Side-chain replacements in a nanobody designed against GroES

The starting design was a nanobody (VHH) modelled against one face of the co-chaperonin GroES, the lid of the GroEL folding chamber. All structures and changes in binding described here came from computation, not from experiment.

The target sequence: MDIRPLHDRVVLKRDERQRHSPGGILIPDTAGEKPTEGRVMAVGKGKILDNGKVRPMDLRAGDRVLFGKYSGTEVKVAGEELIVAREEDIMAVIDEPSAERNN

The starting nanobody: QVQLQESGGGTVQPGGSLKLSCSAAPEIWRGIALAGWFRQAPGQEREFVAGIRFYDGSTYYADSVKGRFTISRDNAMNAVYLQMNSVKAEDTAVYYCAATNRVSLTDSEEDYDYWGQGTQVTVSS

A model of the two together, with the target as the first chain:
Amino acid sequence: MDIRPLHDRVVLKRDERQRHSPGGILIPDTAGEKPTEGRVMAVGKGKILDNGKVRPMDLRAGDRVLFGKYSGTEVKVAGEELIVAREEDIMAVIDEPSAERNN
Amino acid sequence: QVQLQESGGGTVQPGGSLKLSCSAAPEIWRGIALAGWFRQAPGQEREFVAGIRFYDGSTYYADSVKGRFTISRDNAMNAVYLQMNSVKAEDTAVYYCAATNRVSLTDSEEDYDYWGQGTQVTVSS
Repeated sequence: MDIRPLHDRVVLKRDERQRHSPGGILIPDTAGEKPTEGRVMAVGKGKILDNGKVRPMDLRAGDRVLFGKYSGTEVKVAGEELIVAREEDIMAVIDEPSAERNN
Repeated sequence: QVQLQESGGGTVQPGGSLKLSCSAAPEIWRGIALAGWFRQAPGQEREFVAGIRFYDGSTYYADSVKGRFTISRDNAMNAVYLQMNSVKAEDTAVYYCAATNRVSLTDSEEDYDYWGQGTQVTVSS
């Protein structure tokens, strides 16, 4: 099964709750009620406005984002657990340093 | 409005190298999750060459080019490239850039929504 997000929807991959340290030791995060972090895998073509025009998405594939724990709908695609949400459910893009962006 | 635009085509000797580029307006790239290259030689059907998934950089290659061609993207994700090394006569074709917002890699041309007009690559002695 494969999917393609429509309109203002986004497909997210949740970051793992536990992150490996450089030595391979798992460091569990304190979970629960904190917002969830993830990556945008794909975005729709944009929101269709009342006048019929399309407002482009503010997000793009590769963006690291913060979203609510209960946002979106979980779906399994090719063995991966993904989330389909609306752009409005995304709270923030998490900036990551890069040569072009930091310059 | 121009969708995708290929550049970098030309004539190259066997064993040589050539780098193709695919550009588009930033709003086109914002909607892209997967980009790839296809090619069509005279009298042949269009065939998949290489693909890249933007969110994690995963790549996929046709067997005929694996180890010789490398697909990549720029840091801003506003361009896609095809580095062609060790080219052969059978690499002669029109090369097309294509893109889609699907989440899984695909080598099926009908799954791609955006297409360029193509750039000619000719491998000759």

Residues are numbered sequentially along each chain, not by an antibody scheme. The nanobody's CDR3 lay along the target's N-terminal segment. There Ser104 hydrogen-bonded to target Asp2, Val103 paired its backbone with target Ile3, and Asn101 and Arg102 rested on target Arg4. In CDR1, Ala33 lay against target Ala42, while Arg30 reached the loop bearing target Asp58 and Arg60, a loop also met by framework residues Ala76 and Met77. Tyr55 of CDR2 covered target Met41.

Every replacement was made in the nanobody. Each variant was built on the baseline, the best design up to that point, and compared with it.

1. S104V/D111G, both in CDR3, was computed to be favorable. Ser104 had hydrogen-bonded to target Asp2 through both backbone and side chain. Valine kept the backbone bond and added nonpolar contact with target Ala78, and the backbone of neighboring Val103 gained a bond to Asp2. Position 111 had no lasting contact with the target as either aspartate or glycine. A snugger fit at 104 is a plausible cause, although the two replacements were not separated. Both entered the baseline.

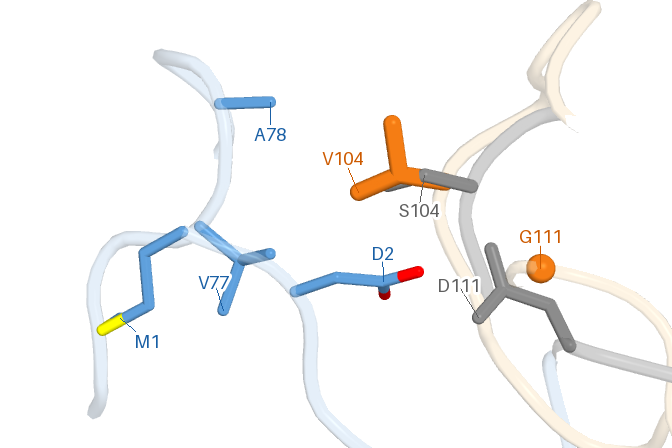
S104V/D111G with target Asp2 and Ala78; in the close-ups, old side chains are gray, new ones orange and target residues blue. Only one of the repeated predictions is pictured each time, with dashes for its possible hydrogen bonds; some don't hold up in repeat predictions, and the text doesn't count them.

2. R30Q/A33S, in CDR1, was predicted to boost binding. In the baseline, Arg30 only skimmed the target loop from Met57 to Ala61. Glutamine hydrogen-bonded to the backbone of target Met57 and Leu59, and its neutral amide may suit the neighborhood of target Arg60 better than another positive charge. Ser33 rested on target Ala42 just as alanine had, and the nanobody's Val103 picked up contact with target Met41. The new hydrogen bonds offer the readiest explanation for the gain, and the pair was carried forward.

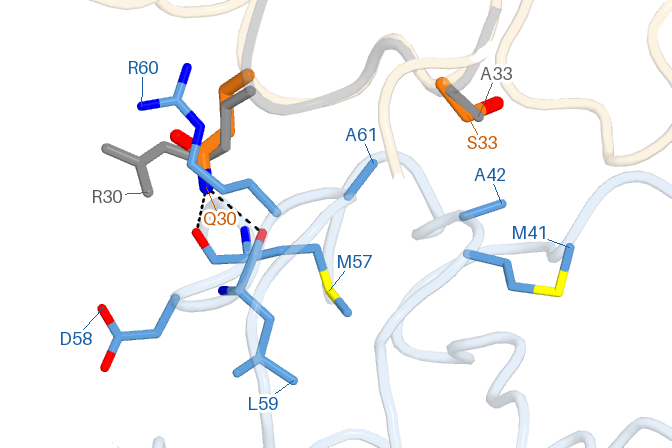
R30Q/A33S with target Ala42, Met57, Leu59 and Arg60.

3. With I32L/V103M, in CDR1 and CDR3, predicted binding was much weaker. Residue 32 grazed target Ala61 before and after. Met103 kept valine's backbone bonds and its nonpolar contacts with target Ile3, Val11 and Met41, and extended to target Ala42. The nanobody's Asn75 even gained a hydrogen bond to target Arg60. These contacts do not explain the loss. Flexible methionine may fit the patch less well than compact valine, or leucine may have disturbed CDR1. The baseline stood.

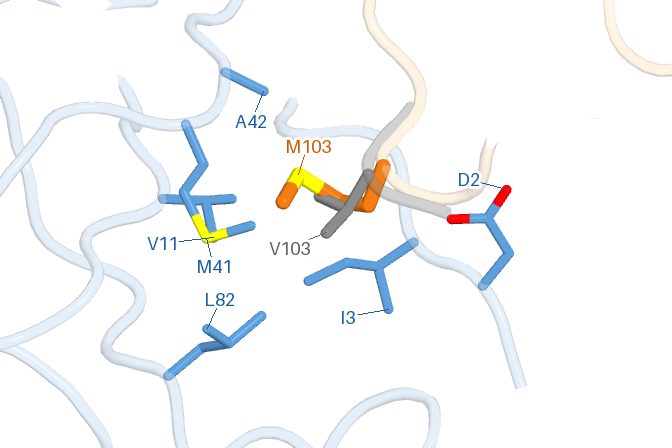
V103M with target Ile3, Val11, Met41 and Ala42.

4. For N101I/Y114N, both in CDR3, the predicted effect was strongly negative. Asn101 had lain against target Arg4 and hydrogen-bonded to the backbone of target Val43, whereas Tyr114 had only brushed target Lys45. The variant could not be placed reliably on the target, so its contacts are unknown. An isoleucine side chain cannot form hydrogen bonds, which makes position 101 the likelier source of trouble, though the loss of the aromatic ring at 114 may have contributed. Neither replacement was kept.

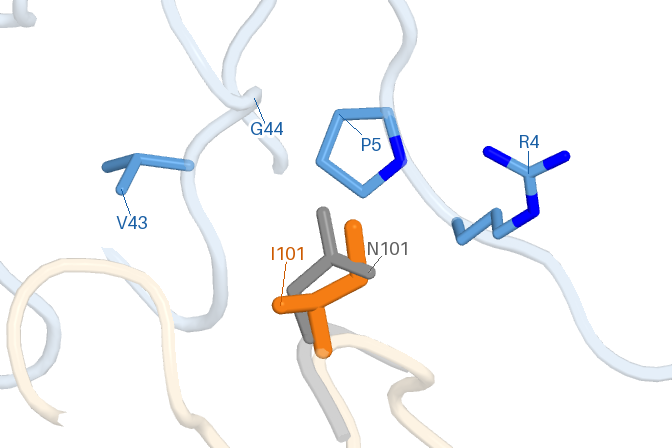
N101I with target Arg4, Pro5 and Val43.

5. N101R/V103F, again in CDR3, was computed to be highly unfavorable. No dependable binding mode emerged. Arginine put a long, positive side chain where asparagine had fitted beside target Arg4. Phenylalanine put a large ring where valine had nestled against target Ile3, Val11 and Met41. Charge repulsion or crowding could each have dislodged the loop, and the variant was discarded.

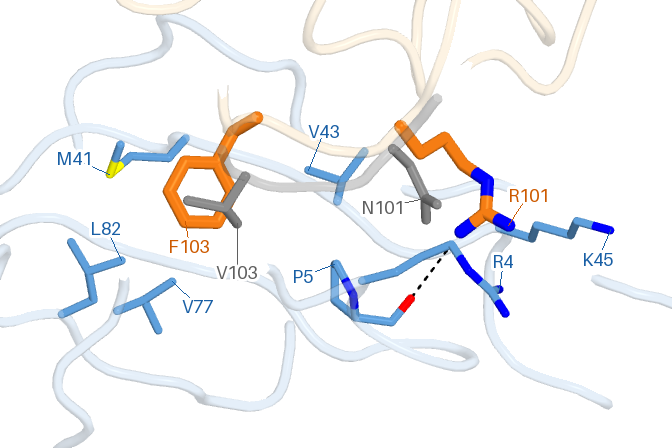
N101R/V103F with target Arg4, Met41, Val43 and Leu82.

6. S33R/Y55N, in CDR1 and CDR2, was predicted to diminish binding sharply. Here too the nanobody's placement was uncertain. Ser33 had sat directly on target Ala42, probably with little room for arginine. Tyr55 had spread over target Lys13, Arg39 and Met41, a surface that asparagine is too short to cover. The share of each replacement could not be determined, and the baseline was unchanged.

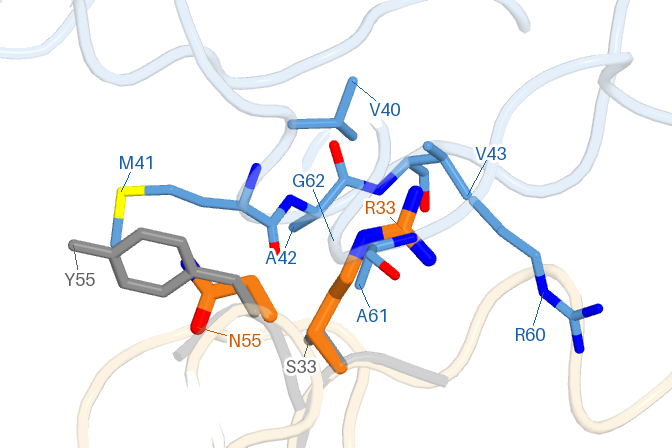
S33R/Y55N, laid onto the earlier design's pose, with target Met41, Ala42 and Arg60.

7. The CDR3 pair R102L/Y114W gave weaker predicted binding. Arg102 had lain against target Arg4 despite their like charges. Leucine removed that apparent conflict and touched both Asp2 and Arg4 of the target, while Trp114 grazed target Lys45 as tyrosine had. The contacts give no clear reason for the decline. Arginines can stack on one another, so the original pairing may have been less costly than it looked. The variant was set aside.

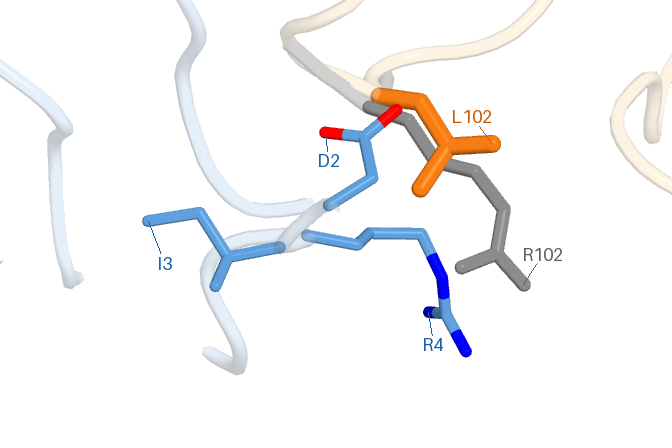
R102L with target Asp2, Ile3 and Arg4.

8. F54Y/Y55R, in CDR2, had a strongly negative predicted effect. Residue 54 remained at the fringe, near target Ala61. Arg55 stayed on target Met41 and formed a salt bridge with target Glu80, but gave up tyrosine's contacts with target Lys13 and Arg39. The nanobody's Arg53 lost its own bridge to Glu80, so one ion pair merely replaced another. Farther away, Gln30 lost its bond to target Leu59, and Val103 lost contact with target Met41. An added positive charge beside two basic target residues may have shifted the whole interface. The pair was not retained.

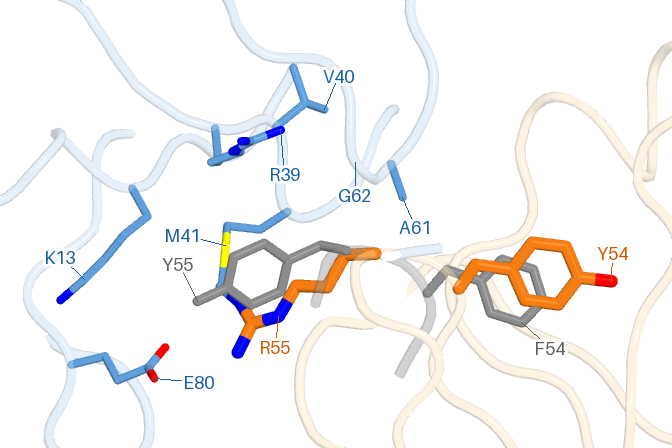
F54Y/Y55R with target Lys13, Arg39, Met41 and Glu80.

9. For R102K/V104K, in CDR3, predicted binding was far weaker. Lys102 lay along target Asp2, Ile3 and Arg4. Lys104 preserved the backbone bond to Asp2 but lost valine's contact with target Ala78. Neither lysine formed a salt bridge with that aspartate. The extra charge near target Arg4, or the loss of a compact nonpolar group, may have been responsible. The baseline was kept.

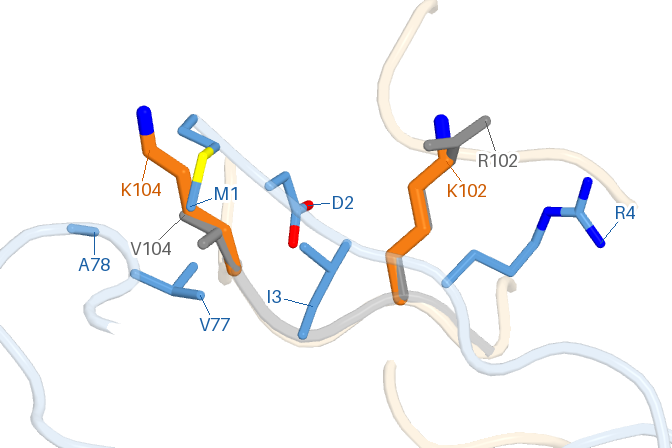
R102K/V104K with target Asp2, Arg4 and Ala78.

10. G31P, in CDR1, was computed to be favorable. Glycine had made only glancing contact with target Val43. The proline ring settled against target Lys45, and the nanobody's Tyr114 closed onto the same lysine. Proline also restricts the backbone and may have steadied the loop. The salt bridge between the nanobody's Arg53 and target Glu80 disappeared, which suggests it was dispensable. As the only replacement in the variant, G31P accounted for the gain, and it joined the baseline.

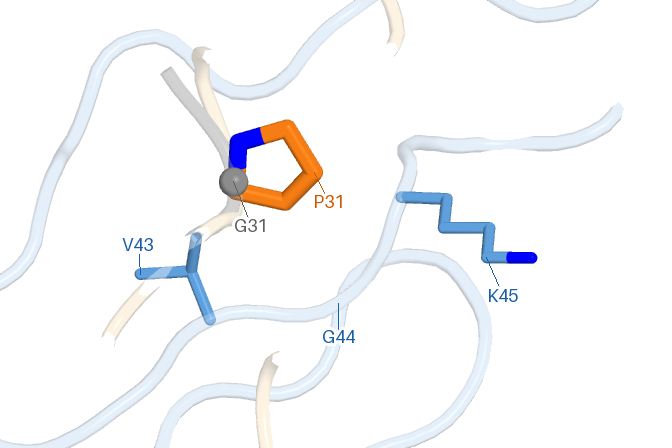
G31P with target Val43, Gly44 and Lys45.

11. S33N/D113G, in CDR1 and CDR3, was predicted to diminish binding. Asn33 kept serine's contact with target Ala42, reached target Ala61 and hydrogen-bonded to the backbone of target Met41. The nanobody's Met77 also came to rest on target Arg60. Gly113 lost the faint contact that aspartate had made with target Arg4. The added contacts leave the outcome unexplained. Asparagine may have been a tight fit, or Asp113 may have helped to offset the charge of Arg4. Neither replacement was adopted.

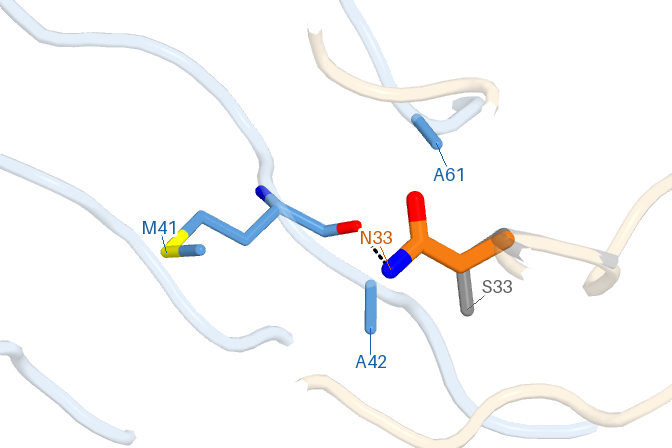
S33N with target Met41, Ala42 and Ala61.

12. Q30N/F54G, in CDR1 and CDR2, was computed to be very unfavorable. Asparagine carries the same amide as glutamine on a chain one carbon shorter, and it made neither of the hydrogen bonds to target Met57 and Leu59. Reach therefore appeared to matter at position 30. Gly54 was as peripheral to the target as phenylalanine had been, although removing the ring could have loosened CDR2. The baseline remained in place.

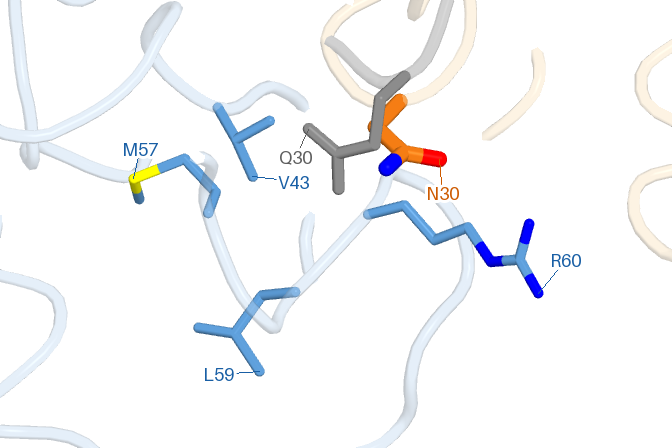
Q30N with target Val43, Met57, Leu59 and Arg60.

13. The predicted effect of Q30R/V104S, which restored two starting residues in CDR1 and CDR3, was negative. Arg30 lost the bonds to target Met57 and Leu59 and only skimmed that loop. Ser104 regained its side-chain hydrogen bond to target Asp2, but this did not rescue the variant. The result agreed with variants 1 and 2 without separating the two positions, and Gln30 and Val104 were retained.

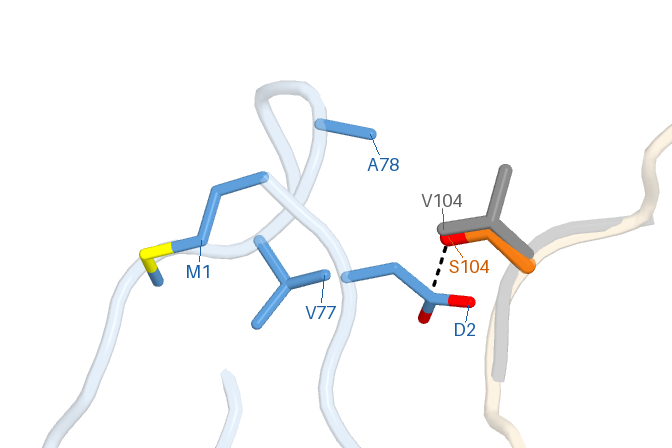
V104S with target Met1, Asp2 and Ala78.

14. N101G/V104A, in CDR3, was predicted to diminish binding greatly. In this baseline Asn101 hydrogen-bonded to the backbone of both target Pro5 and Val43, tying together two separate stretches of the chain. Glycine lost these bonds and the contact with target Arg4. Ala104 still touched target Asp2, but neither its backbone nor that of Val103 bonded to it any longer. The nanobody's Tyr114 also left target Lys45. Trimming both side chains apparently loosened much of CDR3, and the variant was dropped.

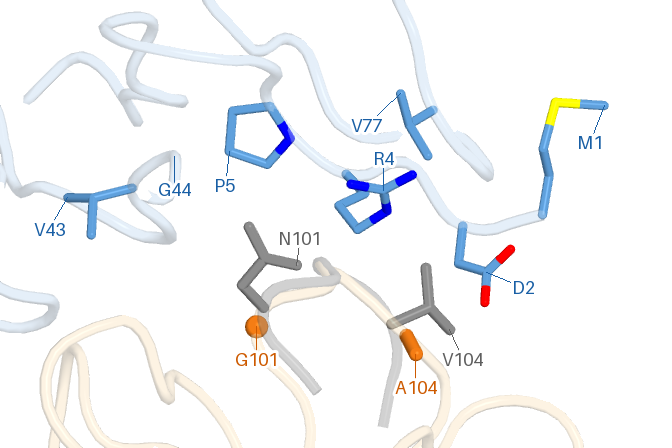
N101G/V104A with target Asp2, Arg4, Pro5 and Val43.

15. P31I/Y55G, in CDR1 and CDR2, left predicted binding about the same. Ile31 kept the contact with target Lys45 and added one with target Val43. Gly55 gave up tyrosine's hold on target Arg39 and Met41, but the nanobody's Arg53 moved onto Met41 and formed a bridge to target Glu80, at the price of approaching target Lys13. Asn101 lost its bond to target Pro5, Tyr114 its bond to target Lys45, and Val103 its contact with target Met41. Gains and losses may have cancelled, and the tyrosine ring was evidently not indispensable in this setting. The baseline was not replaced.

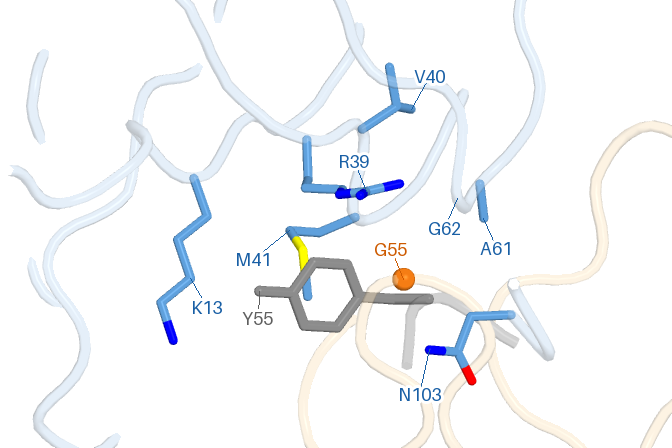
Y55G with target Lys13, Arg39, Met41 and Glu80.

16. Y55F, in CDR2, was computed to be essentially neutral. Phenylalanine covered target Arg39 and Met41 as tyrosine had and also reached target Lys13, while the nanobody's Arg53 formed its salt bridge with target Glu80. The tyrosine hydroxyl thus seemed to contribute little, and the ion pair again came with no net gain. Tyr55 was kept.

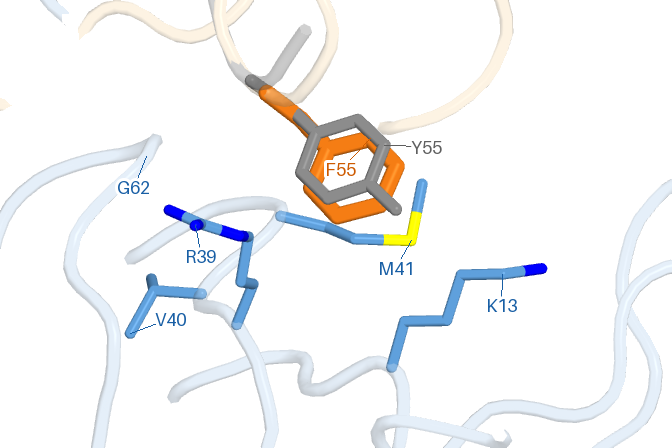
Y55F with target Lys13, Arg39 and Met41.

The best design was variant 10, which carried R30Q/G31P/A33S/S104V/D111G. Its predicted binding was much stronger than that of the starting design, and its interface was modelled with confidence.

The final nanobody: QVQLQESGGGTVQPGGSLKLSCSAAPEIWQPISLAGWFRQAPGQEREFVAGIRFYDGSTYYADSVKGRFTISRDNAMNAVYLQMNSVKAEDTAVYYCAATNRVVLTDSEEGYDYWGQGTQVTVSS

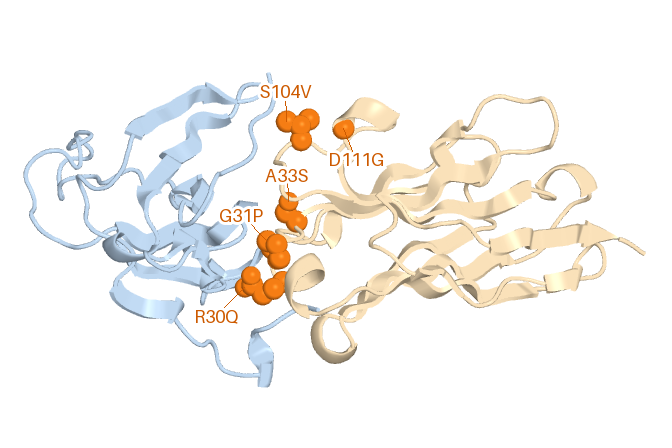
The whole final complex, with the target pale blue, the nanobody pale orange and the side chains that differ from the start shown as orange spheres.

The predictions favored a binder whose CDR3 followed the backbone of target Asp2 and Ile3 with compact side chains. Val103 filled the nonpolar patch of target Ile3, Val11 and Met41, Val104 lay against target Asp2, and the short amide of Asn101 linked target Pro5 to Val43. Arg102 was best left in place despite facing target Arg4. In CDR1, they favored glutamine at 30, long enough to bond to the backbone of target Met57 and Leu59, and a small residue at 33 over target Ala42. Proline at 31 met target Lys45 together with Tyr114 and was the only replacement shown to help on its own. At 55, either tyrosine or phenylalanine served over target Arg39 and Met41, and glycine was tolerated alongside Ile31.

Most replacements were tested in pairs, so the cautions are less certain. The predictions disfavored variants that removed Asn101, enlarged residue 33 or 103, shortened Gln30, or added positive charge near the target's arginines and lysines. An extra hydrogen bond or salt bridge was not in itself enough to improve predicted binding.